# Tuning a minibinder against a dihydroxyacetone kinase subunit

The target is the ADP-binding subunit of a Deinococcus dihydroxyacetone kinase, or possibly one domain of it.

Target sequence: MTSKQSVPTAQAVGMVQMLIDEVAAQPGLALGQAFSLARGRMAARPGPPEVGGALEDLGLTLTGSTDNLEAPLYGNVFLAMAGALQGADTVDRENFGEALTAGLDSVQTVGDTSPARRQLIDTLIAARNAYREAAQDGQPFAVCLDRMVAASQTVSQLDDAPASRTLPALILQTMARSLQGALN

Starting binder, 68 residues: MKISREAFYNFYDFILQLAEAKGKLTDELIKELDEQREAFLDSDDDDDDIDEHLRGLVRIFRKIIKKK

In silico complex, binder last:
Amino acid sequence: MTSKQSVPTAQAVGMVQMLIDEVAAQPGLALGQAFSLARGRMAARPGPPEVGGALEDLGLTLTGSTDNLEAPLYGNVFLAMAGALQGADTVDRENFGEALTAGLDSVQTVGDTSPARRQLIDTLIAARNAYREAAQDGQPFAVCLDRMVAASQTVSQLDDAPASRTLPALILQTMARSLQGALN
Amino acid sequence: MKISREAFYNFYDFILQLAEAKGKLTDELIKELDEQREAFLDSDDDDDDIDEHLRGLVRIFRKIIKKK
């Protein structure tokens, strides 16, 4: 029996659910409430669970939020990822990499300069580049995810956030750990 | 949380800017965006109507980010 190299789309919805749980659990993080509201939208979505739809529901909830000026920034990332994963039966090394690239492109291309946007962009650049390099070297999906997380955490340390991860790094780690759990 | 009408205009503007930056702002895409904007202007301020109009914009956004 070979190791899994893909996660079925219905199971990959768990990645979005874990993401909502992890961000909502962060004390004092205003974005946590916006993430929590995505649960209702996801629960109301008709049809079989699929990861593109879950990311779309999270992205729309964040884009529509009026409680936090940075929520649309993250919303656009998740909407772009949702588009790249739309219609996929599984999440694998190739299409997750495409989703990362789509998310980065969406926030790099349009938007004002702000510290939060800079932090997100710098983190996504490092994470996507490390992921892509590992994929180009022929590494398995789980290893590409490890490289993504490691790169994201290096950027976080350079921002002098000693004991805690930045929000972009937390998001990437949560996605990676959820997918890796499903690959086992 | 309530989705505001500002969310529609913000996402509409984002889609327009992204399409232009990617070289995908065709006459057909502009027509689709105009149709969504007109439908939104004719709608009530009900939260359910705003959500449906946002999802209409997502369908257009999807065309911009797809490589296939």

The site is mostly helical. It includes nonpolar target residues (L60, L79, A80, V110), glycines (G64, G83) and charged residues (R41, R45, E56, D57, D105). The binder meets it mainly with helices 1 and 3.

Every structure and outcome here is computed, and none is measured. Each variant is built on the best design so far and compared with it.

## 1. F11->Y + D51->N

Q: Binder F11, in helix 1, packs against target T63 and L79, while D51, in helix 3, forms a salt bridge with target R41. Which way does F11->Y + D51->N shift predicted affinity?

A: Downward, and no reliable binding pose emerges. Tyrosine adds a hydroxyl to a largely nonpolar contact, and asparagine removes the charge paired with R41. Either could be costly, so the starting design stays.

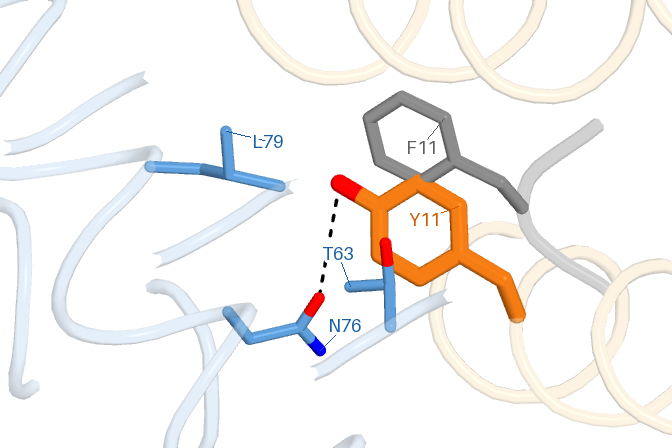
F11->Y beside target T63, N76 and L79, with the old side chain gray, the new one orange and target residues blue. Here and below, any dashes link polar atoms that lie close in one sampled model; some don't hold up in repeat predictions, and the text doesn't count them.

## 2. A7->V + L54->F

Q: Binder A7, in helix 1, rests on target G64, and L54, in helix 3, grazes target L60. Would A7->V + L54->F make a stronger or a weaker candidate?

A: Weaker, the prediction suggests, with no dependable placement. Both side chains grow. Glycine lets a partner approach closely, so valine may crowd that spot, though the phenylalanine could also be responsible.

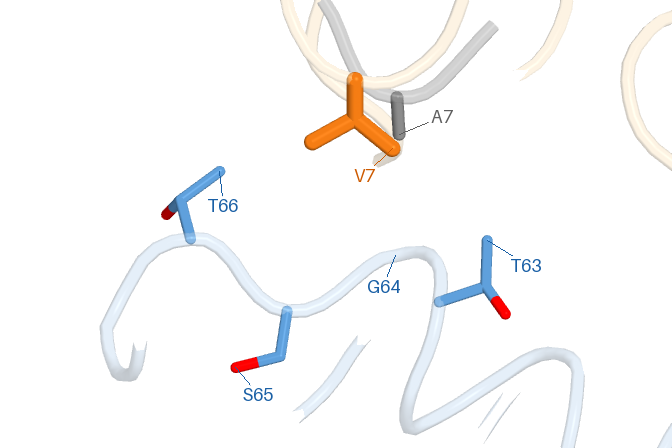
A7->V near target T63, G64, S65 and T66.

## 3. Q17->Y

Q: Binder Q17, in helix 1, lies against target V110. Would dropping Q17->Y from the panel mean missing a better binder?

A: No, it is predicted to bind about the same. The tyrosine only brushes target T109, and the pose shifts. Binder F11 trades T63 for N76 and A80, A7 picks up T63, and F14 leaves N76 and V110. These gains and losses may cancel, and Q17 stays.

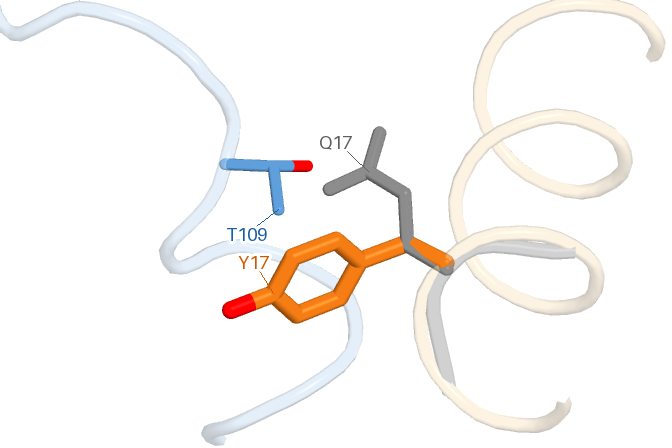
Q17->Y near target T109, with the old binder laid onto the new pose.

## 4. R55->D + R62->K

Q: In helix 3, binder R55 pairs with target E56 and D57 and touches L60, but sits near the like charges of R41 and R45. Binder R62 pairs with E56 and touches Q86. Where does R55->D + R62->K take affinity?

A: Down, by prediction, and the pose becomes uncertain. Aspartate might suit the target's arginines, but it would also face two acids, a plausible source of repulsion. Lysine keeps the charge at 62, and its own effect cannot be separated.

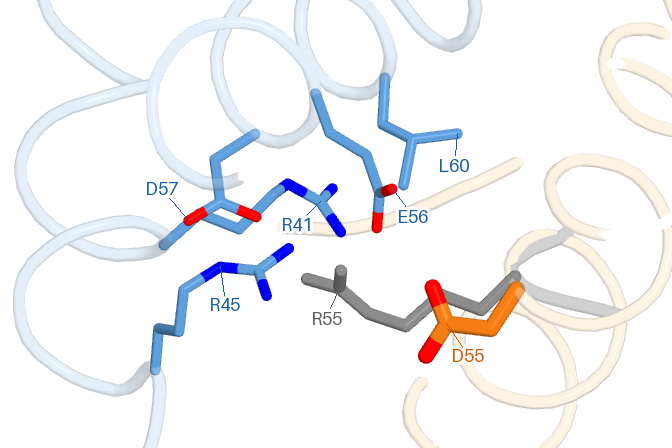
R55->D among target R41, R45, E56, D57 and L60, with the variant laid onto the earlier design's pose.

## 5. F11->N + K22->N

Q: Binder F11 covers target T63 and L79, and K22, further along helix 1, forms a salt bridge with target D105. Is F11->N + K22->N a stronger or a weaker candidate?

A: Far weaker, as modelled, with no convincing pose. Small, neutral asparagine can replace neither a ring's nonpolar surface nor lysine's charge, so both losses may contribute.

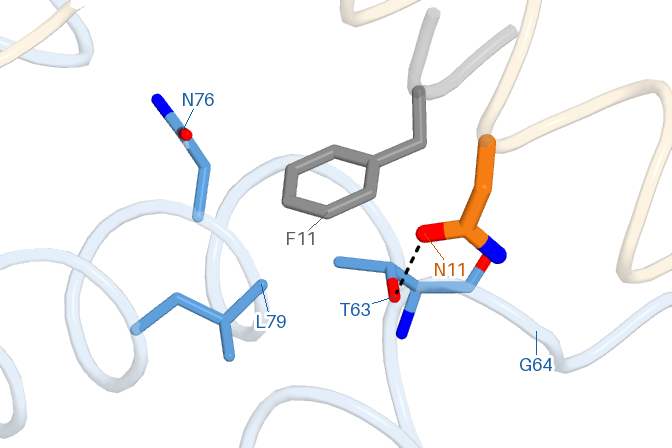
F11->N near target T63, G64, N76 and L79.

## 6. F14->W + R55->L

Q: Binder F14, in helix 1, packs against target N76, S106 and V110, while R55 bridges to target E56 and D57 and touches L60. Would skipping F14->W + R55->L cost us a better binder?

A: No, expected binding is about the same, so neither is adopted. W14 contacts N76 and V107 and hydrogen-bonds to the S106 backbone. L55 keeps L60, shedding both the salt bridges and the repulsion from R41 and R45, perhaps an even trade. Binder V58 moves from E56 and L60 to L79, and L18 loses T109.

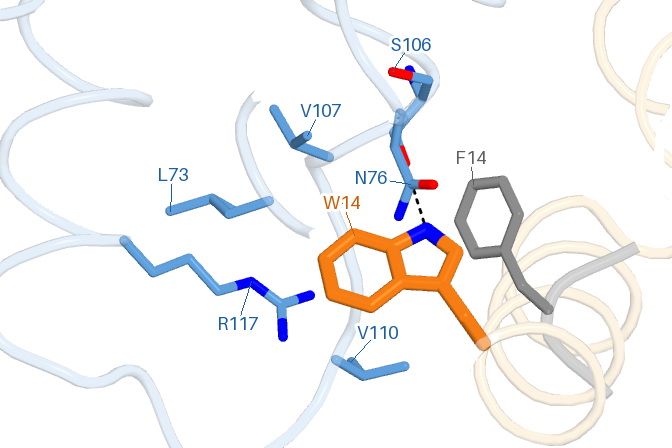
F14->W among target L73, N76, S106, V107, V110 and R117.

## 7. I3->L

Q: Binder I3, in the loop before helix 1, makes only glancing contact with target R41 and G64. In which direction does I3->L move affinity?

A: Neither; predicted affinity is essentially unchanged. Leucine still just grazes R41, and elsewhere binder R62 gains a hydrogen bond to Q86. Swapping isomers probably adds too little surface to matter, and I3 is kept.

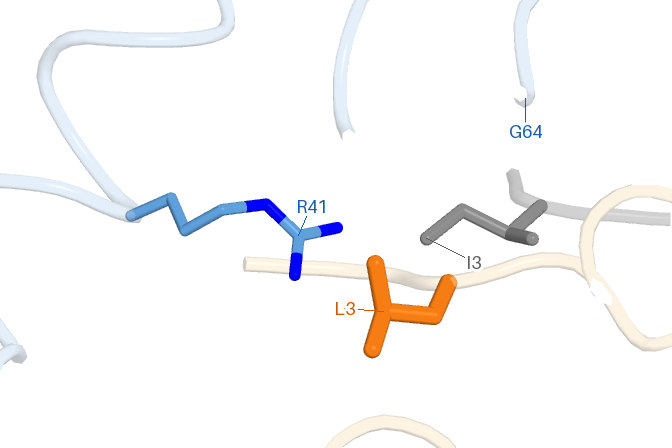
I3->L near target R41 and G64.

## 8. K66->R

Q: Binder K66, in the loop after helix 3, lightly brushes target G83 and Q86. Does K66->R give a stronger or a weaker candidate?

A: Neither; it is computed to be about equivalent, and K66 stays. The arginine finds no lasting contact, although binder R62 again hydrogen-bonds to Q86. Position 66 seems too peripheral for this conservative swap to register.

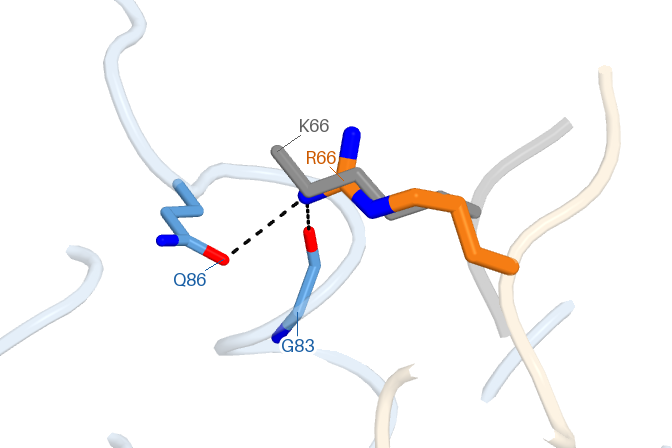
K66->R near target G83 and Q86.

## 9. F14->I + K22->E

Q: Binder F14 sits on target N76, S106 and V110, and K22 pairs with target D105. Would leaving out F14->I + K22->E mean missing a better binder?

A: No, predicted binding declines, and the binder has no settled placement. Isoleucine lacks the ring's broad face, while glutamate puts a negative charge near D105. Either could explain the drop.

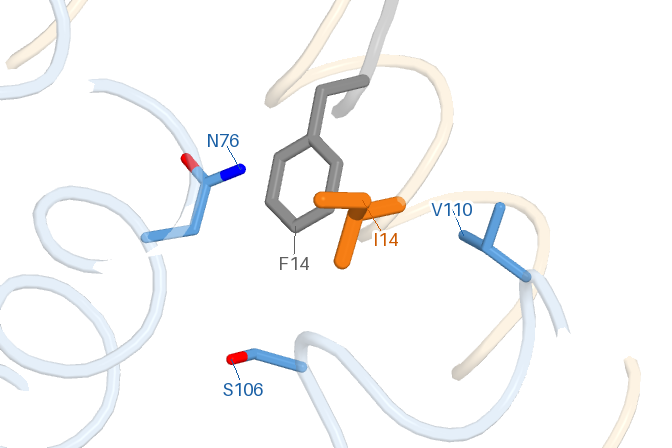
F14->I beside target N76, S106 and V110.

## 10. F14->T + L54->W

Q: Binder F14 contacts target N76, S106 and V110, whereas L54 hardly reaches target L60. Which way does F14->T + L54->W push affinity?

A: Downward, in the prediction, without a trustworthy pose. Threonine may leave a gap at 14, and tryptophan may be too bulky at 54. Both ideas fit the earlier variants, but neither substitution is tested alone.

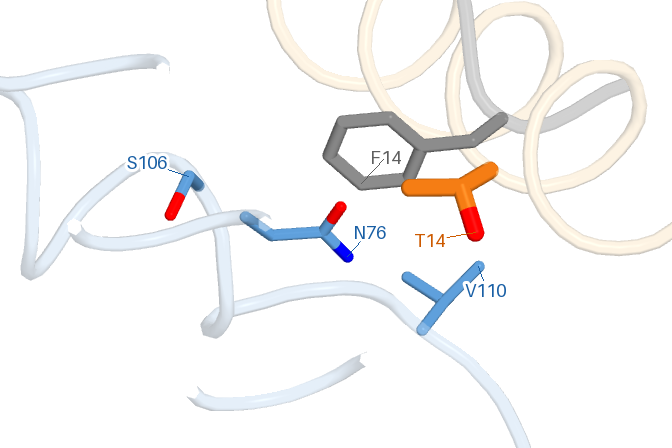
F14->T beside target N76, S106 and V110.

## 11. I3->F + R55->D

Q: Binder I3 skims target R41 and G64, and R55 pairs with target E56 and D57 next to L60. Would I3->F + R55->D be a stronger or a weaker candidate?

A: Weaker, by calculation, with the pose unresolved. R55->D now appears in two declining variants, which casts suspicion on an acid beside E56 and D57. The phenylalanine cannot be judged from this pairing.

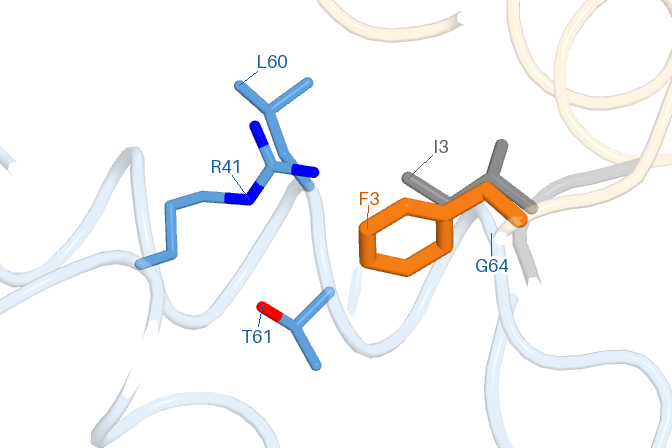
I3->F near target R41, L60, T61 and G64.

## 12. D51->E

Q: Binder D51, in helix 3, makes a salt bridge with target R41. Would dropping D51->E mean missing a better binder?

A: Yes, keep it; it is predicted to bind far better and becomes the best design so far. E51 retains the salt bridge and also packs against R41 and L60, while binder V58 moves from L60 to L79. The extra methylene probably supplies reach and nonpolar contact without sacrificing charge.

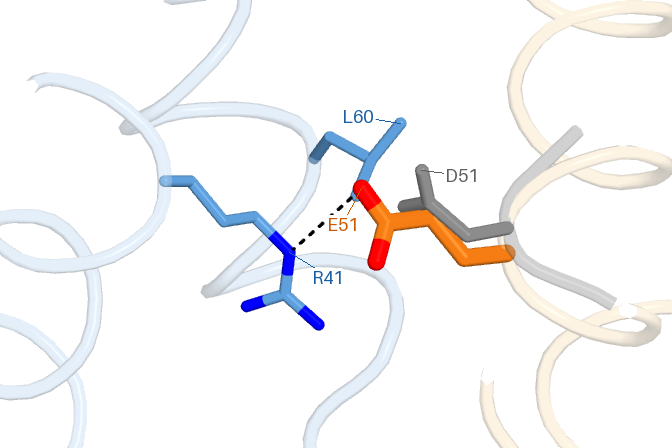
D51->E beside target R41 and L60.

## 13. F11->Y + L18->N

Q: With E51 carried forward, binder F11 still lies on target T63 and L79, and L18, also in helix 1, on T109 and V110. How does F11->Y + L18->N shift affinity?

A: Sharply downward, as predicted. Y11 keeps both partners, while N18 hydrogen-bonds to the S106 backbone and holds V110 but not T109. Binder L54 gains L60, but E51 loses it and F61 loses L79. Adding polar groups to nonpolar contacts may cost more than the hydrogen bond repays, though the blame cannot be divided.

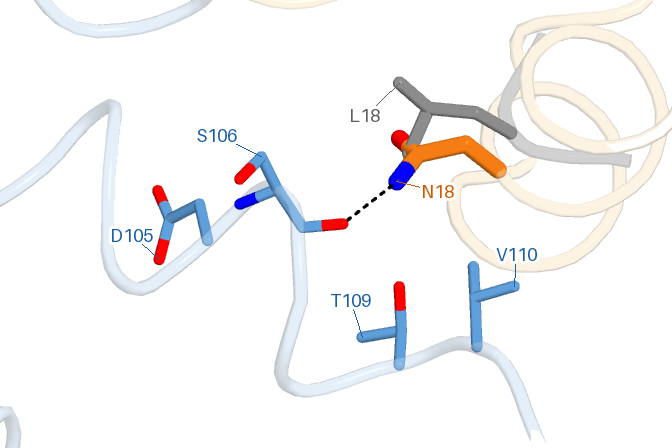
L18->N near target D105, S106, T109 and V110.

## 14. F11->S

Q: Binder F11 presses its ring against target T63 and L79. Is F11->S a stronger or a weaker candidate?

A: Much weaker, the modelling says, and no credible pose remains. This lone substitution shows that position 11 matters. Serine presumably leaves the patch uncovered, and every more polar replacement tried here belongs to a poorer variant.

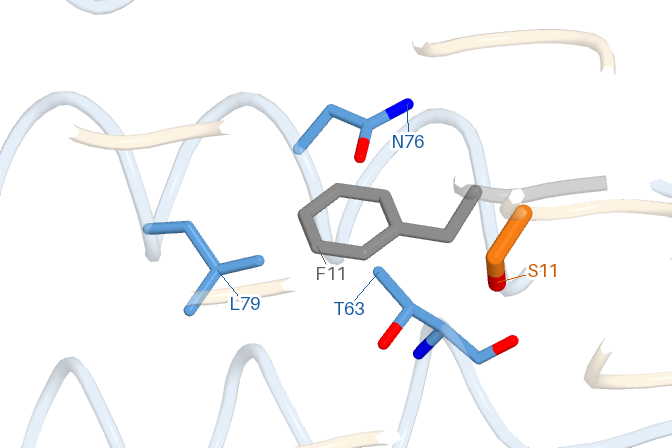
F11->S near target T63, N76 and L79.

## 15. K22->A + F61->Y

Q: Binder K22 pairs with target D105, and F61, in helix 3, packs against target L79 and A80. Would passing over K22->A + F61->Y lose us a better binder?

A: No, expected binding falls steeply. A22 has no stable partner, and Y61 moves off L79 to contact A80 and G83, hydrogen-bonding to the A80 backbone. The pose shifts: binder E6 pairs with target R117, but M1 leaves L37, A7 trades G64 for T63, and F11 trades T63 for N76. The lost salt bridge, the added hydroxyl or both may be responsible.

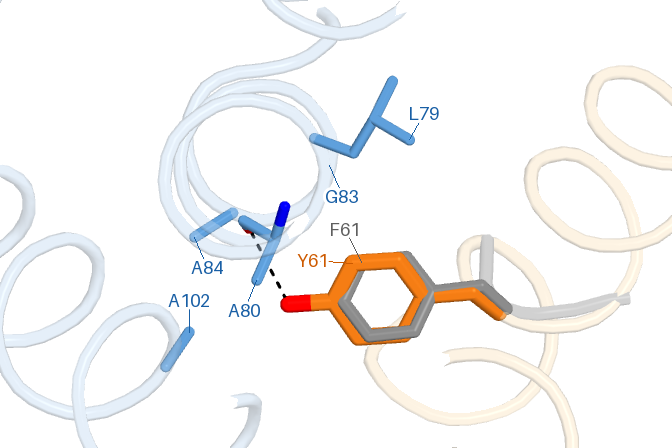
F61->Y near target L79, A80, G83, A84 and A102, with the old binder laid onto the new pose.

## 16. V58->E

Q: Binder V58, in helix 3, nestles against target E56 and L79. Which way does V58->E send affinity?

A: Far downward, according to the prediction. The binder adopts a different pose, in which E58 pairs with R41 and touches L60. An acid probably cannot sit comfortably between E56 and a leucine, and the new salt bridge does not appear to compensate.

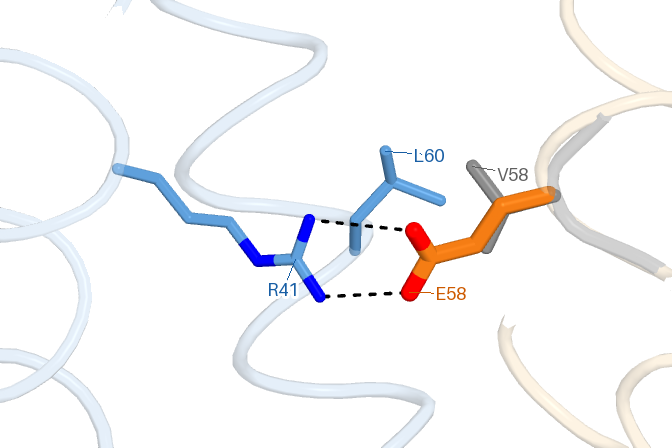
V58->E near target R41 and L60, with the old binder laid onto the new pose.

## 17. I3->F + R62->W

Q: Binder I3 now packs against target R41, while R62 pairs with target E56 and touches Q86. Would I3->F + R62->W be a stronger or a weaker candidate?

A: Far stronger, as computed, and both are kept. F3 spreads across R41, L60, T61 and G64. W62 gives up the salt bridge but lies against E56, A82, G83 and Q86 and hydrogen-bonds to the L79 backbone. Binder L54 gains L60 and F61 gains S106, while V58 loses E56.

Flat rings plausibly suit these glycine-containing surfaces, though neither substitution can take sole credit. The result also suggests that R55->D was the liability in variant 11.

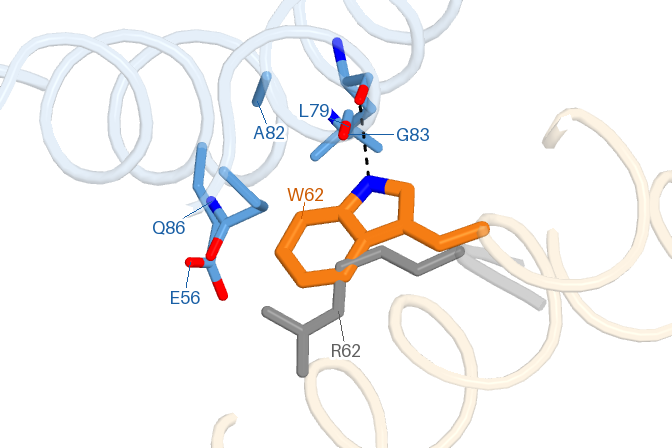
R62->W among target E56, L79, A82, G83 and Q86.

## What this target wants

The best design overall carries I3->F + D51->E + R62->W. It is predicted to bind far better than the start, with a confidently modelled interface.

Final sequence: MKFSREAFYNFYDFILQLAEAKGKLTDELIKELDEQREAFLDSDDDDDDIEEHLRGLVRIFWKIIKKK

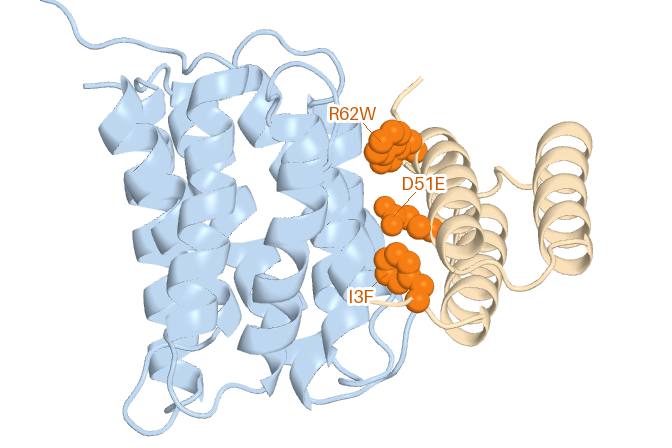
The final complex, with the target pale blue, the binder pale orange and side chains that differ from the start as orange spheres.

The predictions favor a nonpolar center: binder F11 on target T63 and L79, V58 on L79, and F61 on L79 and A80. The evidence is most direct at 11 and 58, where single polar substitutions are very costly. Paired substitutions suggest keeping A7 small against G64, an aromatic at 14 by N76, and leucines at 18 and 54 against T109 and L60.

Around that center, they favor glutamate at binder position 51, reaching target R41 and L60, and the combination of aromatics at 3 and 62, near G64 and G83. Lysine at 22, facing D105, looks worth retaining, while the swaps tried at 17 and 66 change little.

They disfavor acids at binder positions 22, 55 and 58, all near target acids, and small or polar replacements for the central rings. A new hydrogen bond or salt bridge does not by itself raise predicted affinity, and the gains here come with added packing.